Swapping side chains on a nanobody against a sulfurtransferase

The target was a sulfurtransferase from a Rhodospirillaceae bacterium, possibly one domain of the protein: MKSIAPAAALKLITAKTAMMIDVREADEYDYENIPGSLLQSLSFFDAELFPDLKDKTLIIMCKAGMRSAAVIKQLEEVGYSDIYNLEGGIVAWEEAKFETEGKKYEALDYQI

The starting nanobody, numbered sequentially along its chain, was: QVQLQESGGGLVEAGGSLRLSCLGSGLTFSNYEMGWFRQAPGKEREFVASIYSGGDLTNYADSVKGRFTISRDNAKNTVYLQMSSLKPEDTAVYYCAGFGFFDPVVWGQGTQVTVSS

Folding the sequences together gives this model.
């Protein structure tokens, strides 16, 4: 299974040469996500119904890399080969001080 | 209340080996994915390795693959990092980390590893 560090992943998604797919739950994504990532929750994941993206470079991510590894194993079984696990998930992304977005940044200002 | 405490750091010559341990308290260890991060002087904290709650799945940063092994003993609330073929570039403070699905990351205090050339 191939993996990619956050700094290298950032270069690829900024250059629009890779797609980042977040396999966490929707409430995790809404609270905090990597800008430009697409939500495809593991709990609804079916490799037979997953969009045909075999011609794209994919970076699969979750909290710390475990859920994304499970998704990658299933996608490799159906012919994906240009696919990477984000090393350490969003935790490693935040530790690298890279940007995130979501309700995390709005909650304190929503009081009346 | 959850706490993590690392041990096993120290000074070692290049090519040498060390084993780090991380003891957890105040949590049901088997409910957590566990991992190791490291922070070199002047750099941000970076991912090293992670291990699934059952111990059957592991991930490694490319920089440590084939040299480092993560393992866990849930009965002892302990996670390990076996480091071998150490390089000066591995010099850092090593942090144990615990991840629940929706819980904040739990960090240890860190243990210094220094690899001399």
């Amino acid at each position: 299974m191939k993996s990619i560090a956050p700094a290298a992943a950032l270069k690829l998604i900024t250059a629009k040469t890779a797609m980042m797919i977040d396999v966490r739950e929707a409430d995790e994504y809404d609270y905090e996500n990597i800008p430009g990532s697409l939500l495809q929750s593991l709990s609804f994941f079916d490799a037979e119904l997953f969009p045909d993206l075999k011609d794209k470079t994919l970076i699969i991510m979750c909290k710390a890399g475990m859920r994304s590894a499970a998704v990658i194993k299933q996608l490799e079984e159906v012919g994906y080969s240009d696919i990477y696990n984000l090393e350490g998930g969003i935790v490693a992304w935040e530790e690298a001080k890279f940007e995130t977005e979501g309700k995390k940044y709005e909650a304190l200002d929503y009081q009346i | 209340q959850v706490q993590l405490q690392e041990s096993g750091g120290g000074l070692v010559e290049a090519g040498g080996s060390l084993r780090l341990s991380c003891l957890g308290s105040g949590l049901t260890f088997s409910n957590y994915e566990m991992g190791w991060f490291r922070q070199a002087p002047g750099k941000e904290r970076e991912f090293v390795a992670s291990i699934y709650s059952g111990g059957d799945l592991t991930n490694y940063a490319d920089s440590v693959k084939g040299r480092f092994t993560i393992s866990r003993d849930n009965a002892k609330n302990t996670v390990y990092l076996q480091m071998s073929s150490l390089k000066p570039e591995d010099t850092a403070v090593y942090y144990c980390a615990g991840f629940g699905f929706f819980d904040p990351v739990v960090w240890g205090q860190g243990t210094q590893v220094t690899v001399s050339s």

All structures and outcomes here were computed by structure prediction, and nothing was measured in the lab.

The first variant changed the binder's CDR2, with L to I at position 57 and N to V at 59. L57 had grazed target M66 and K73, while N59 lay against M66 and hydrogen-bonded to N85 and the G65 backbone. The prediction hardly moved, and the starting design remained the parent. Both new side chains rested on M66, so nonpolar contact may have offset the lost hydrogen bonds.

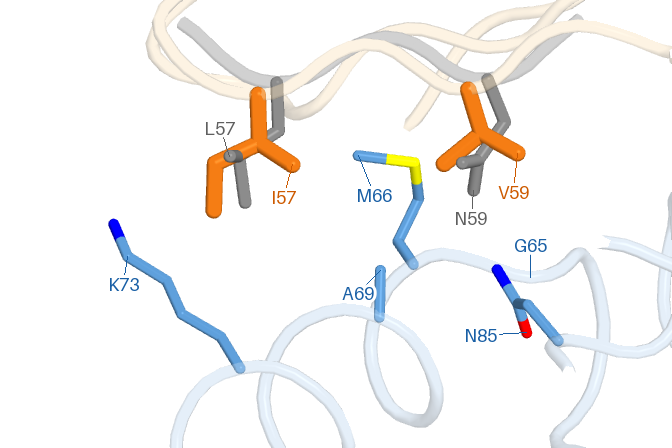
N59V and L57I near target G65, M66 and N85, with old side chains in gray, new ones in orange and target residues in blue. The close-ups each come from a single predicted structure, whose polar contacts are dashed; the description keeps to bonds found in a majority of the models.

L to I at 57 was next paired with F to A at 99, in CDR3, where the ring had sat against target A64 and V91. This variant scored far below the parent and had no reliable docked structure. Since I57 had just been tolerated, the likelier cause was alanine leaving that hydrophobic patch uncovered.

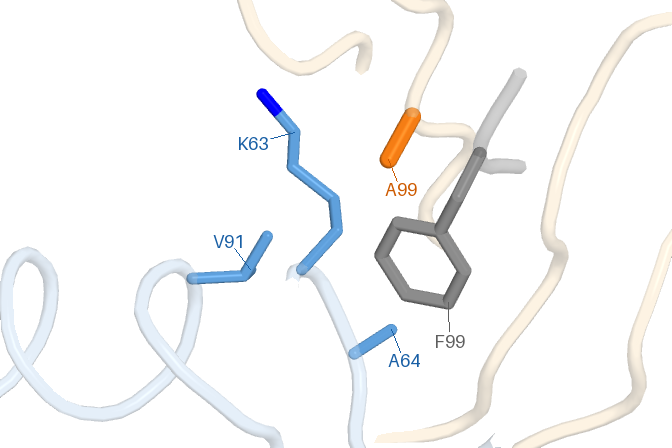
F99A with target K63, A64 and V91.

Then came Y to V at 52 and G to L at 100. The tyrosine had leaned on target M66, and the glycine had only brushed K63. The modelled interaction was essentially unchanged. V52 still reached M66, suggesting that a ring was unnecessary there, and L100 made a backbone hydrogen bond to K63 without evident benefit.

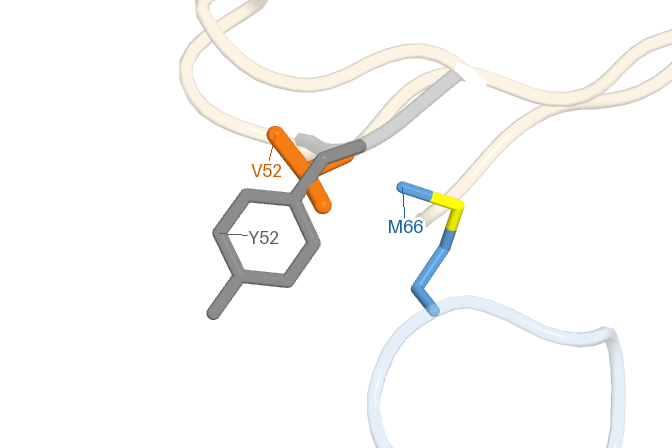
Y52V beside target M66.

Another variant took G to E at 100 and F to Y at 101, replacing the glycine near target K63 and a ring that lay on R67. It came out ahead in the prediction and became the parent. Both new residues made backbone hydrogen bonds to K63, and Y101 stayed on R67. A glutamate may suit these basic surroundings and stiffen the loop relative to glycine, but the two swaps could not be credited separately.

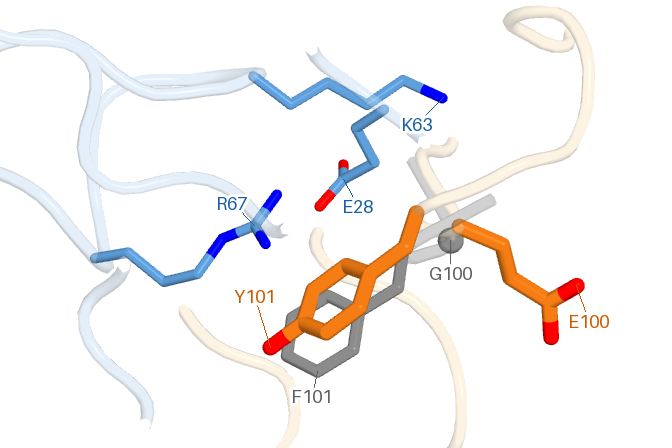
F101Y and G100E with target E28, K63 and R67.

The next pair moved a hydroxyl, with F to Y at 99 and Y to F at 101. F99 had covered target A64 and V91, while Y101 engaged K63 and R67. The modelled interaction got much weaker, and no dependable binding mode emerged. Phenylalanine at 101 had been workable in the starting design, so I suspect that the nonpolar site around position 99 could not accommodate the added hydroxyl.

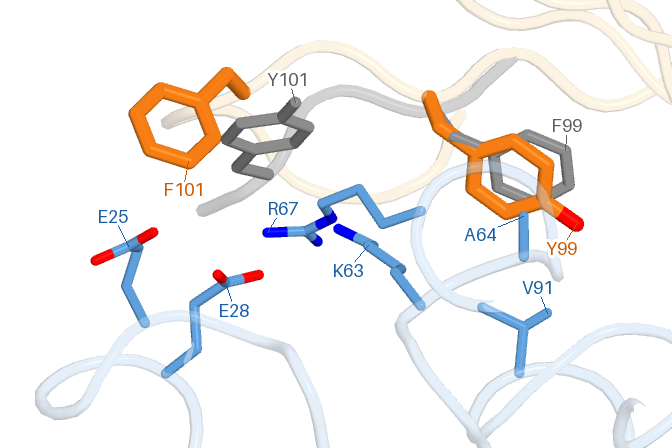
Y101F and F99Y, overlaid on the parent's pose, with target A64, R67 and V91.

Y to W at 101 came with F to V at 102. The tyrosine had contacted target K63 and R67, and the phenylalanine had lain across D27 and E28. This variant fell behind the parent in the prediction. W101 kept the backbone bond to K63 but traded R67 for E25, and V102 merely skimmed K63. Either the displaced ring or the shorter side chain could have been responsible.

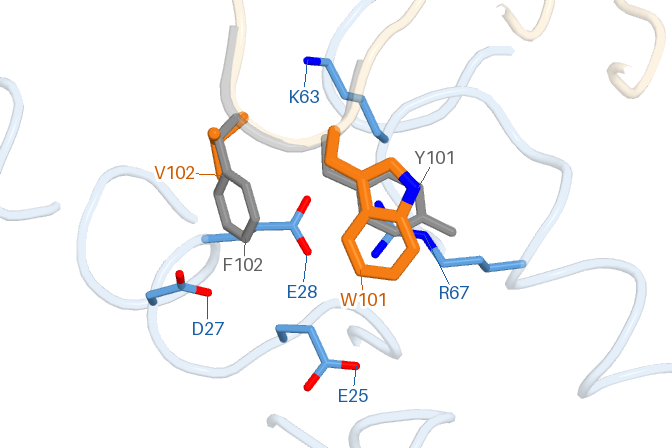
Y101W and F102V among target E25, D27, E28, K63 and R67.

Back in CDR2, the swaps were Y to D at 52 and N to Q at 59, both replacing residues that touched target M66 in the parent. The modelled interaction got much stronger, and this variant took over as parent. D52 still met M66, while Q59 hydrogen-bonded to the G88 backbone. Glutamine's extra methylene may have brought a new partner within reach, and aspartate may have eased crowding, though their shares were unresolved.

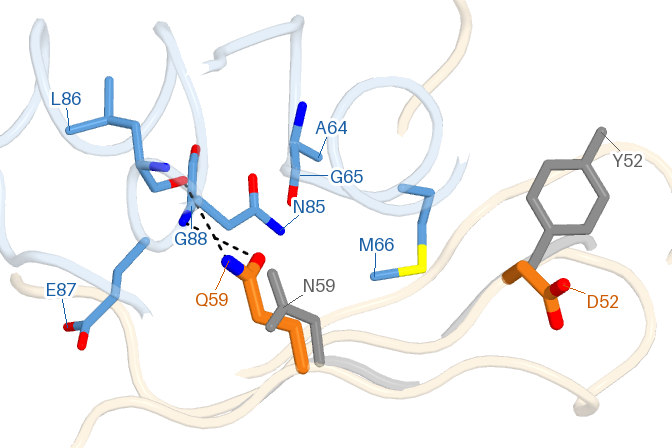
N59Q and Y52D with target M66, N85 and G88.

F to L at 102 and D to S at 103 followed. The ring had rested on target D27 and E28, and D103 had bonded to K63 through its backbone. The variant scored level with the parent, which was kept. S103 preserved that bond, which needs no particular side chain, while L102 only brushed D27. Binder Y101 gave up R67 and its K63 bond for a hydrogen bond to D27, and Q59 switched from G88 to N85, so rearrangement may have compensated.

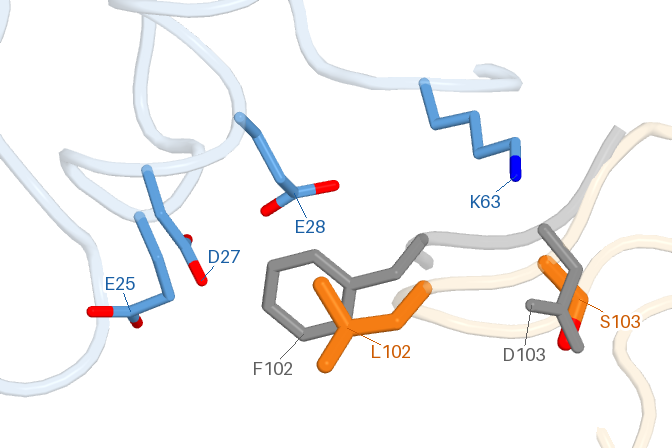
F102L and D103S near target D27, E28 and K63.

The next variant combined Q to N at 59 with Y to F at 101. Q59 had bonded to the target's G88 backbone, and Y101 had engaged K63 and R67. It scored below the parent. F101 reproduced the tyrosine's contacts, whereas N59 settled against M66 and bonded to the G65 backbone. That pointed to the shorter amide as the likelier cost.

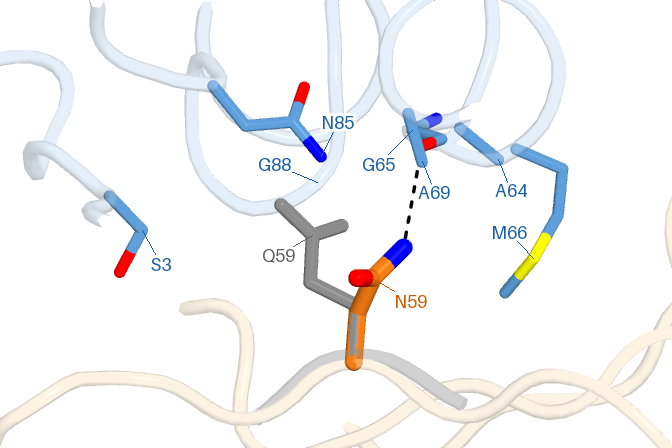
Q59N with target G65, M66, N85 and G88.

Q to N at 59 was also tried with F to A at 99, replacing the binder's link to target G88 and its ring on A64 and V91. The prediction put this variant far behind, with no trustworthy placement on the target. The drop exceeded that of the previous N59 variant, again implicating the loss of hydrophobic bulk at 99.

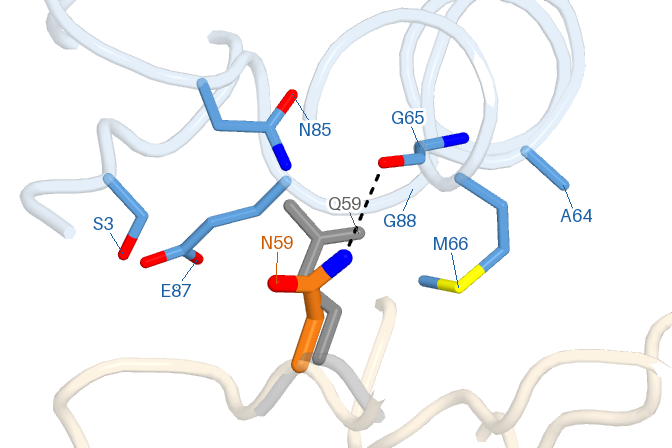
Q59N among target G65, M66, N85 and G88.

Two CDR3 rings were then exchanged, F to N at 99 and F to M at 102. They had covered target A64 and V91, and D27 and E28, respectively. The modelled interaction weakened sharply. N99 turned to K63 and hydrogen-bonded there, and M102 found no lasting partner. Binder Y101 slid from R67 to E25, and the bonds from Q59 to G88 and E100 to K63 disappeared. A new polar contact apparently could not replace the nonpolar packing.

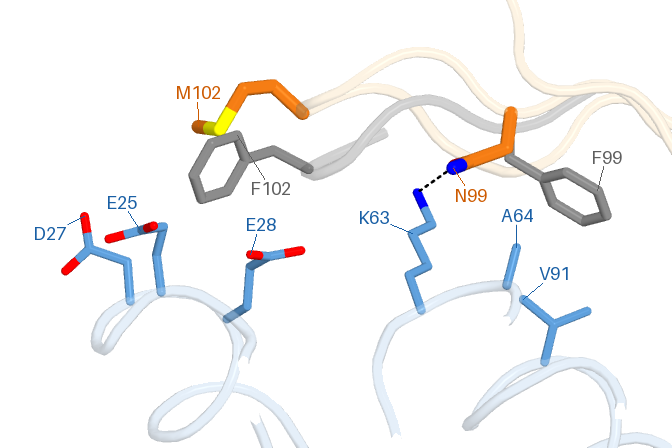
F99N and F102M with target D27, E28, K63, A64 and V91.

Lysines went in next, as E to K at 33 in CDR1 and Q to K at 59. E33 had lain against target M66, and Q59 had bonded to G88. The variant scored far below the parent and could not be docked with confidence. Added positive charge may have been unwelcome on a face bearing K63 and R67, but neither swap was tested alone.

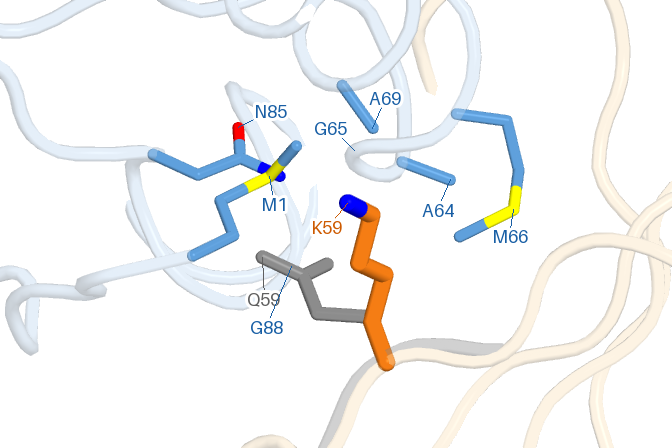
Q59K, overlaid on the parent's pose, with target M66, N85 and G88.

D to Y at 52 was paired with F to A at 99. The aspartate had touched target M66, and the phenylalanine A64 and V91. This one came out far behind in the prediction, without a settled pose. Every variant carrying A99 had now behaved that way, so any added cost of restoring the tyrosine was hidden.

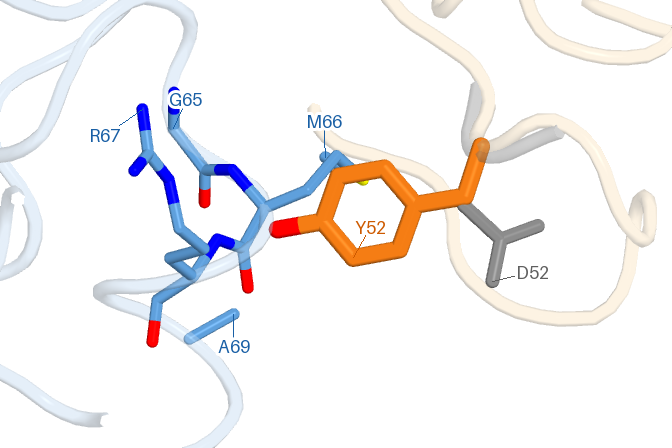
D52Y, overlaid on the parent's pose, near target G65, M66 and R67.

Another variant carried L to H at 57 and F to M at 99. L57 had only skirted target M66, while F99 sat on A64 and V91. The predicted interaction held steady, and the parent stayed. H57 remained peripheral, M99 packed against A64, and binder Q59 left G88 for M66 and N85. Position 99 therefore seemed to need a sizeable nonpolar side chain, though not necessarily an aromatic one.

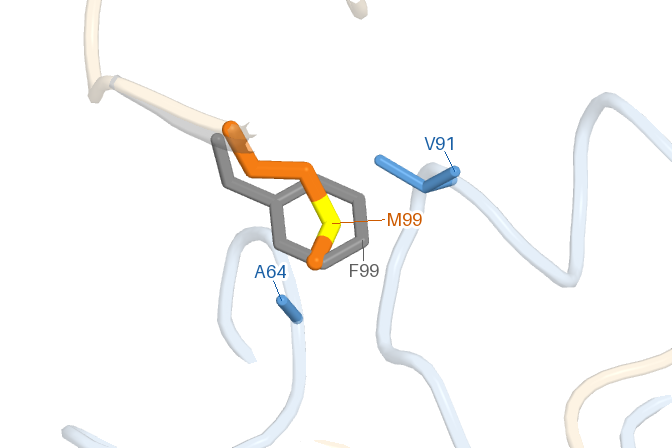
F99M with target A64 and V91.

D to F at 52 and Q to N at 59 then replaced the residues contacting target M66 and G88. The modelled interaction became much weaker. Both new side chains lay against M66, with no hydrogen bond from N59, and binder F99 picked up contact with K63. The loss was larger than when N59 had accompanied D52, suggesting that a ring at 52 carried its own cost.

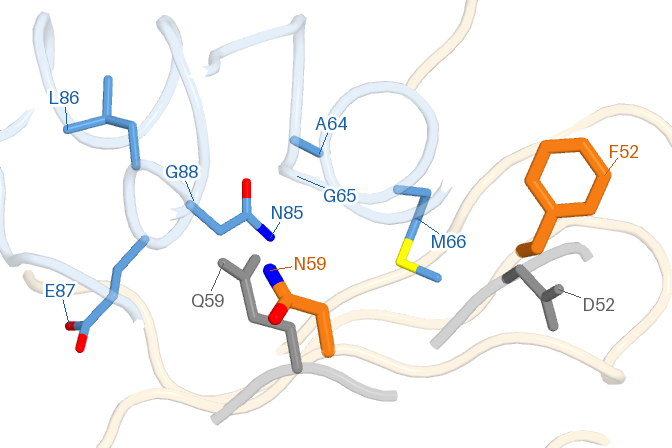
Q59N and D52F around target M66, N85 and G88.

I to V at 51 came with Y to F at 101. I51 had scarcely reached target M66, and Y101 had met K63 and R67. The variant scored about the same as the parent and was not kept. Both positions retained their contacts, although binder Q59 moved from G88 onto M66. The hydroxyl at 101 thus looked dispensable, and so did Q59's particular bond to G88.

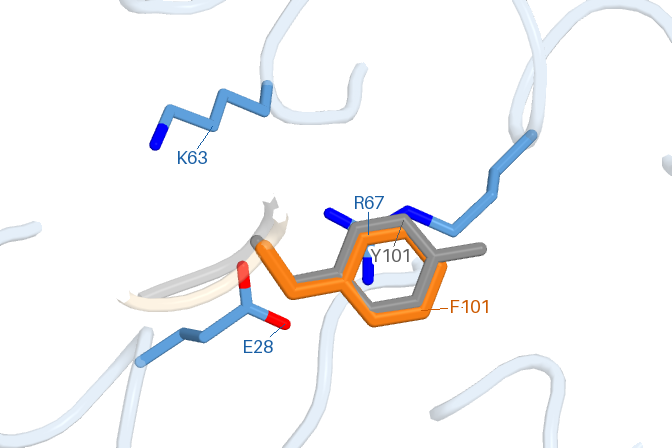
Y101F with target E28, K63 and R67.

D to F at 52 was next combined with Y to E at 101, changing the aspartate on target M66 and the ring on R67. The prediction fell far below the parent's and gave no credible complex. Glutamate might have paired with R67, but it removed the ring and brought negative charge near the target's E28. F52 was already suspect, so the blame could not be assigned.

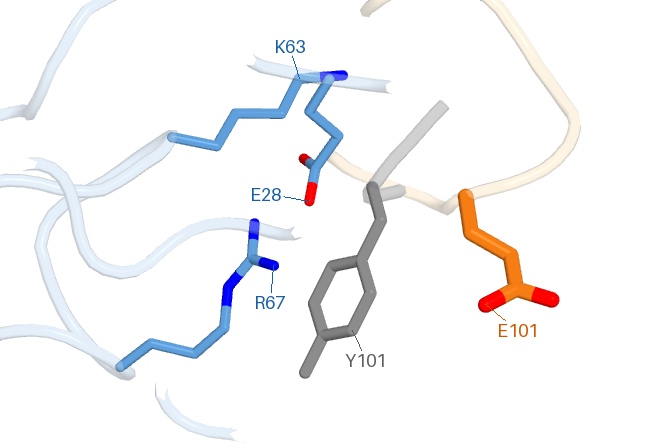
Y101E, overlaid on the parent's pose, with target E28, K63 and R67.

Within CDR2, S to V at 50 was paired with L to A at 57. S50 had hydrogen-bonded to the target's A64 backbone, and L57 had grazed M66. This variant came out ahead in the prediction and became the parent. V50 packed against A64 and M66, while A57 stayed marginal. Binder D52 lost contact with M66, and Q59 left G88 to lie on M66 and A69 and bond to N85. Valine plausibly suited this nonpolar spot better than serine, though trimming position 57 may also have helped.

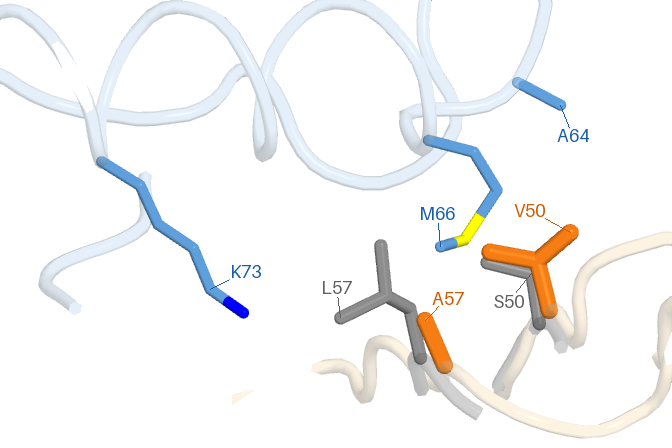
S50V and L57A with target A64, M66 and K73.

That last variant was the best overall and scored far above the start, with a confidently predicted interface. It carried V50, D52, A57, Q59, E100 and Y101: QVQLQESGGGLVEAGGSLRLSCLGSGLTFSNYEMGWFRQAPGKEREFVAVIDSGGDATQYADSVKGRFTISRDNAKNTVYLQMSSLKPEDTAVYYCAGFEYFDPVVWGQGTQVTVSS

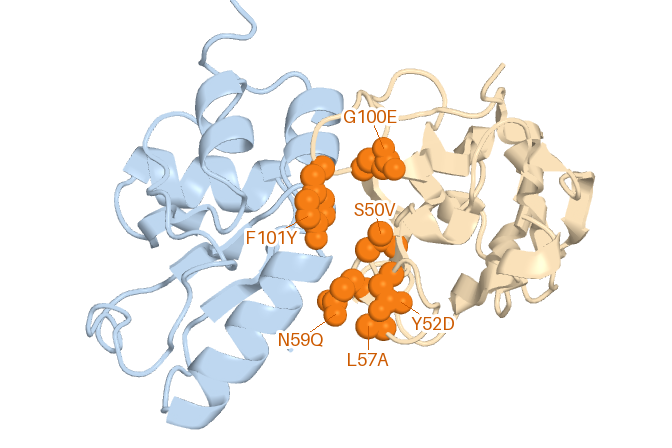
The final complex, with the target in pale blue, the binder in pale orange and side chains that differ from the start as orange spheres.

The predictions favored a binder that covered the target's A64, M66 and V91 with nonpolar side chains. Position 99 looked the most sensitive, accepting phenylalanine or methionine, while every variant with alanine, asparagine or tyrosine there scored far lower. In CDR2, the favored combination was valine at 50, aspartate at 52 and glutamine at 59, whose length apparently let it find several partners. Position 57 tolerated varied side chains.

The rest of CDR3 did best with backbone hydrogen bonds to target K63, glutamate at 100, tyrosine or phenylalanine at 101 against R67, and phenylalanine, or possibly leucine, at 102. The framework was never varied, but it supplied much of the modelled interface. Binder F37 and W107 lay on target V91 and E95, F47 on E87 and G88, and R45 formed a salt bridge with E95.

Beyond small or polar residues at 99, the predictions argued against returning to a ring at 52 or asparagine at 59, and against lysines at 33 and 59 together. Variants with tryptophan or glutamate at 101, or valine or methionine at 102, also fared worse. Because all swaps came in pairs, these preferences remain inferences.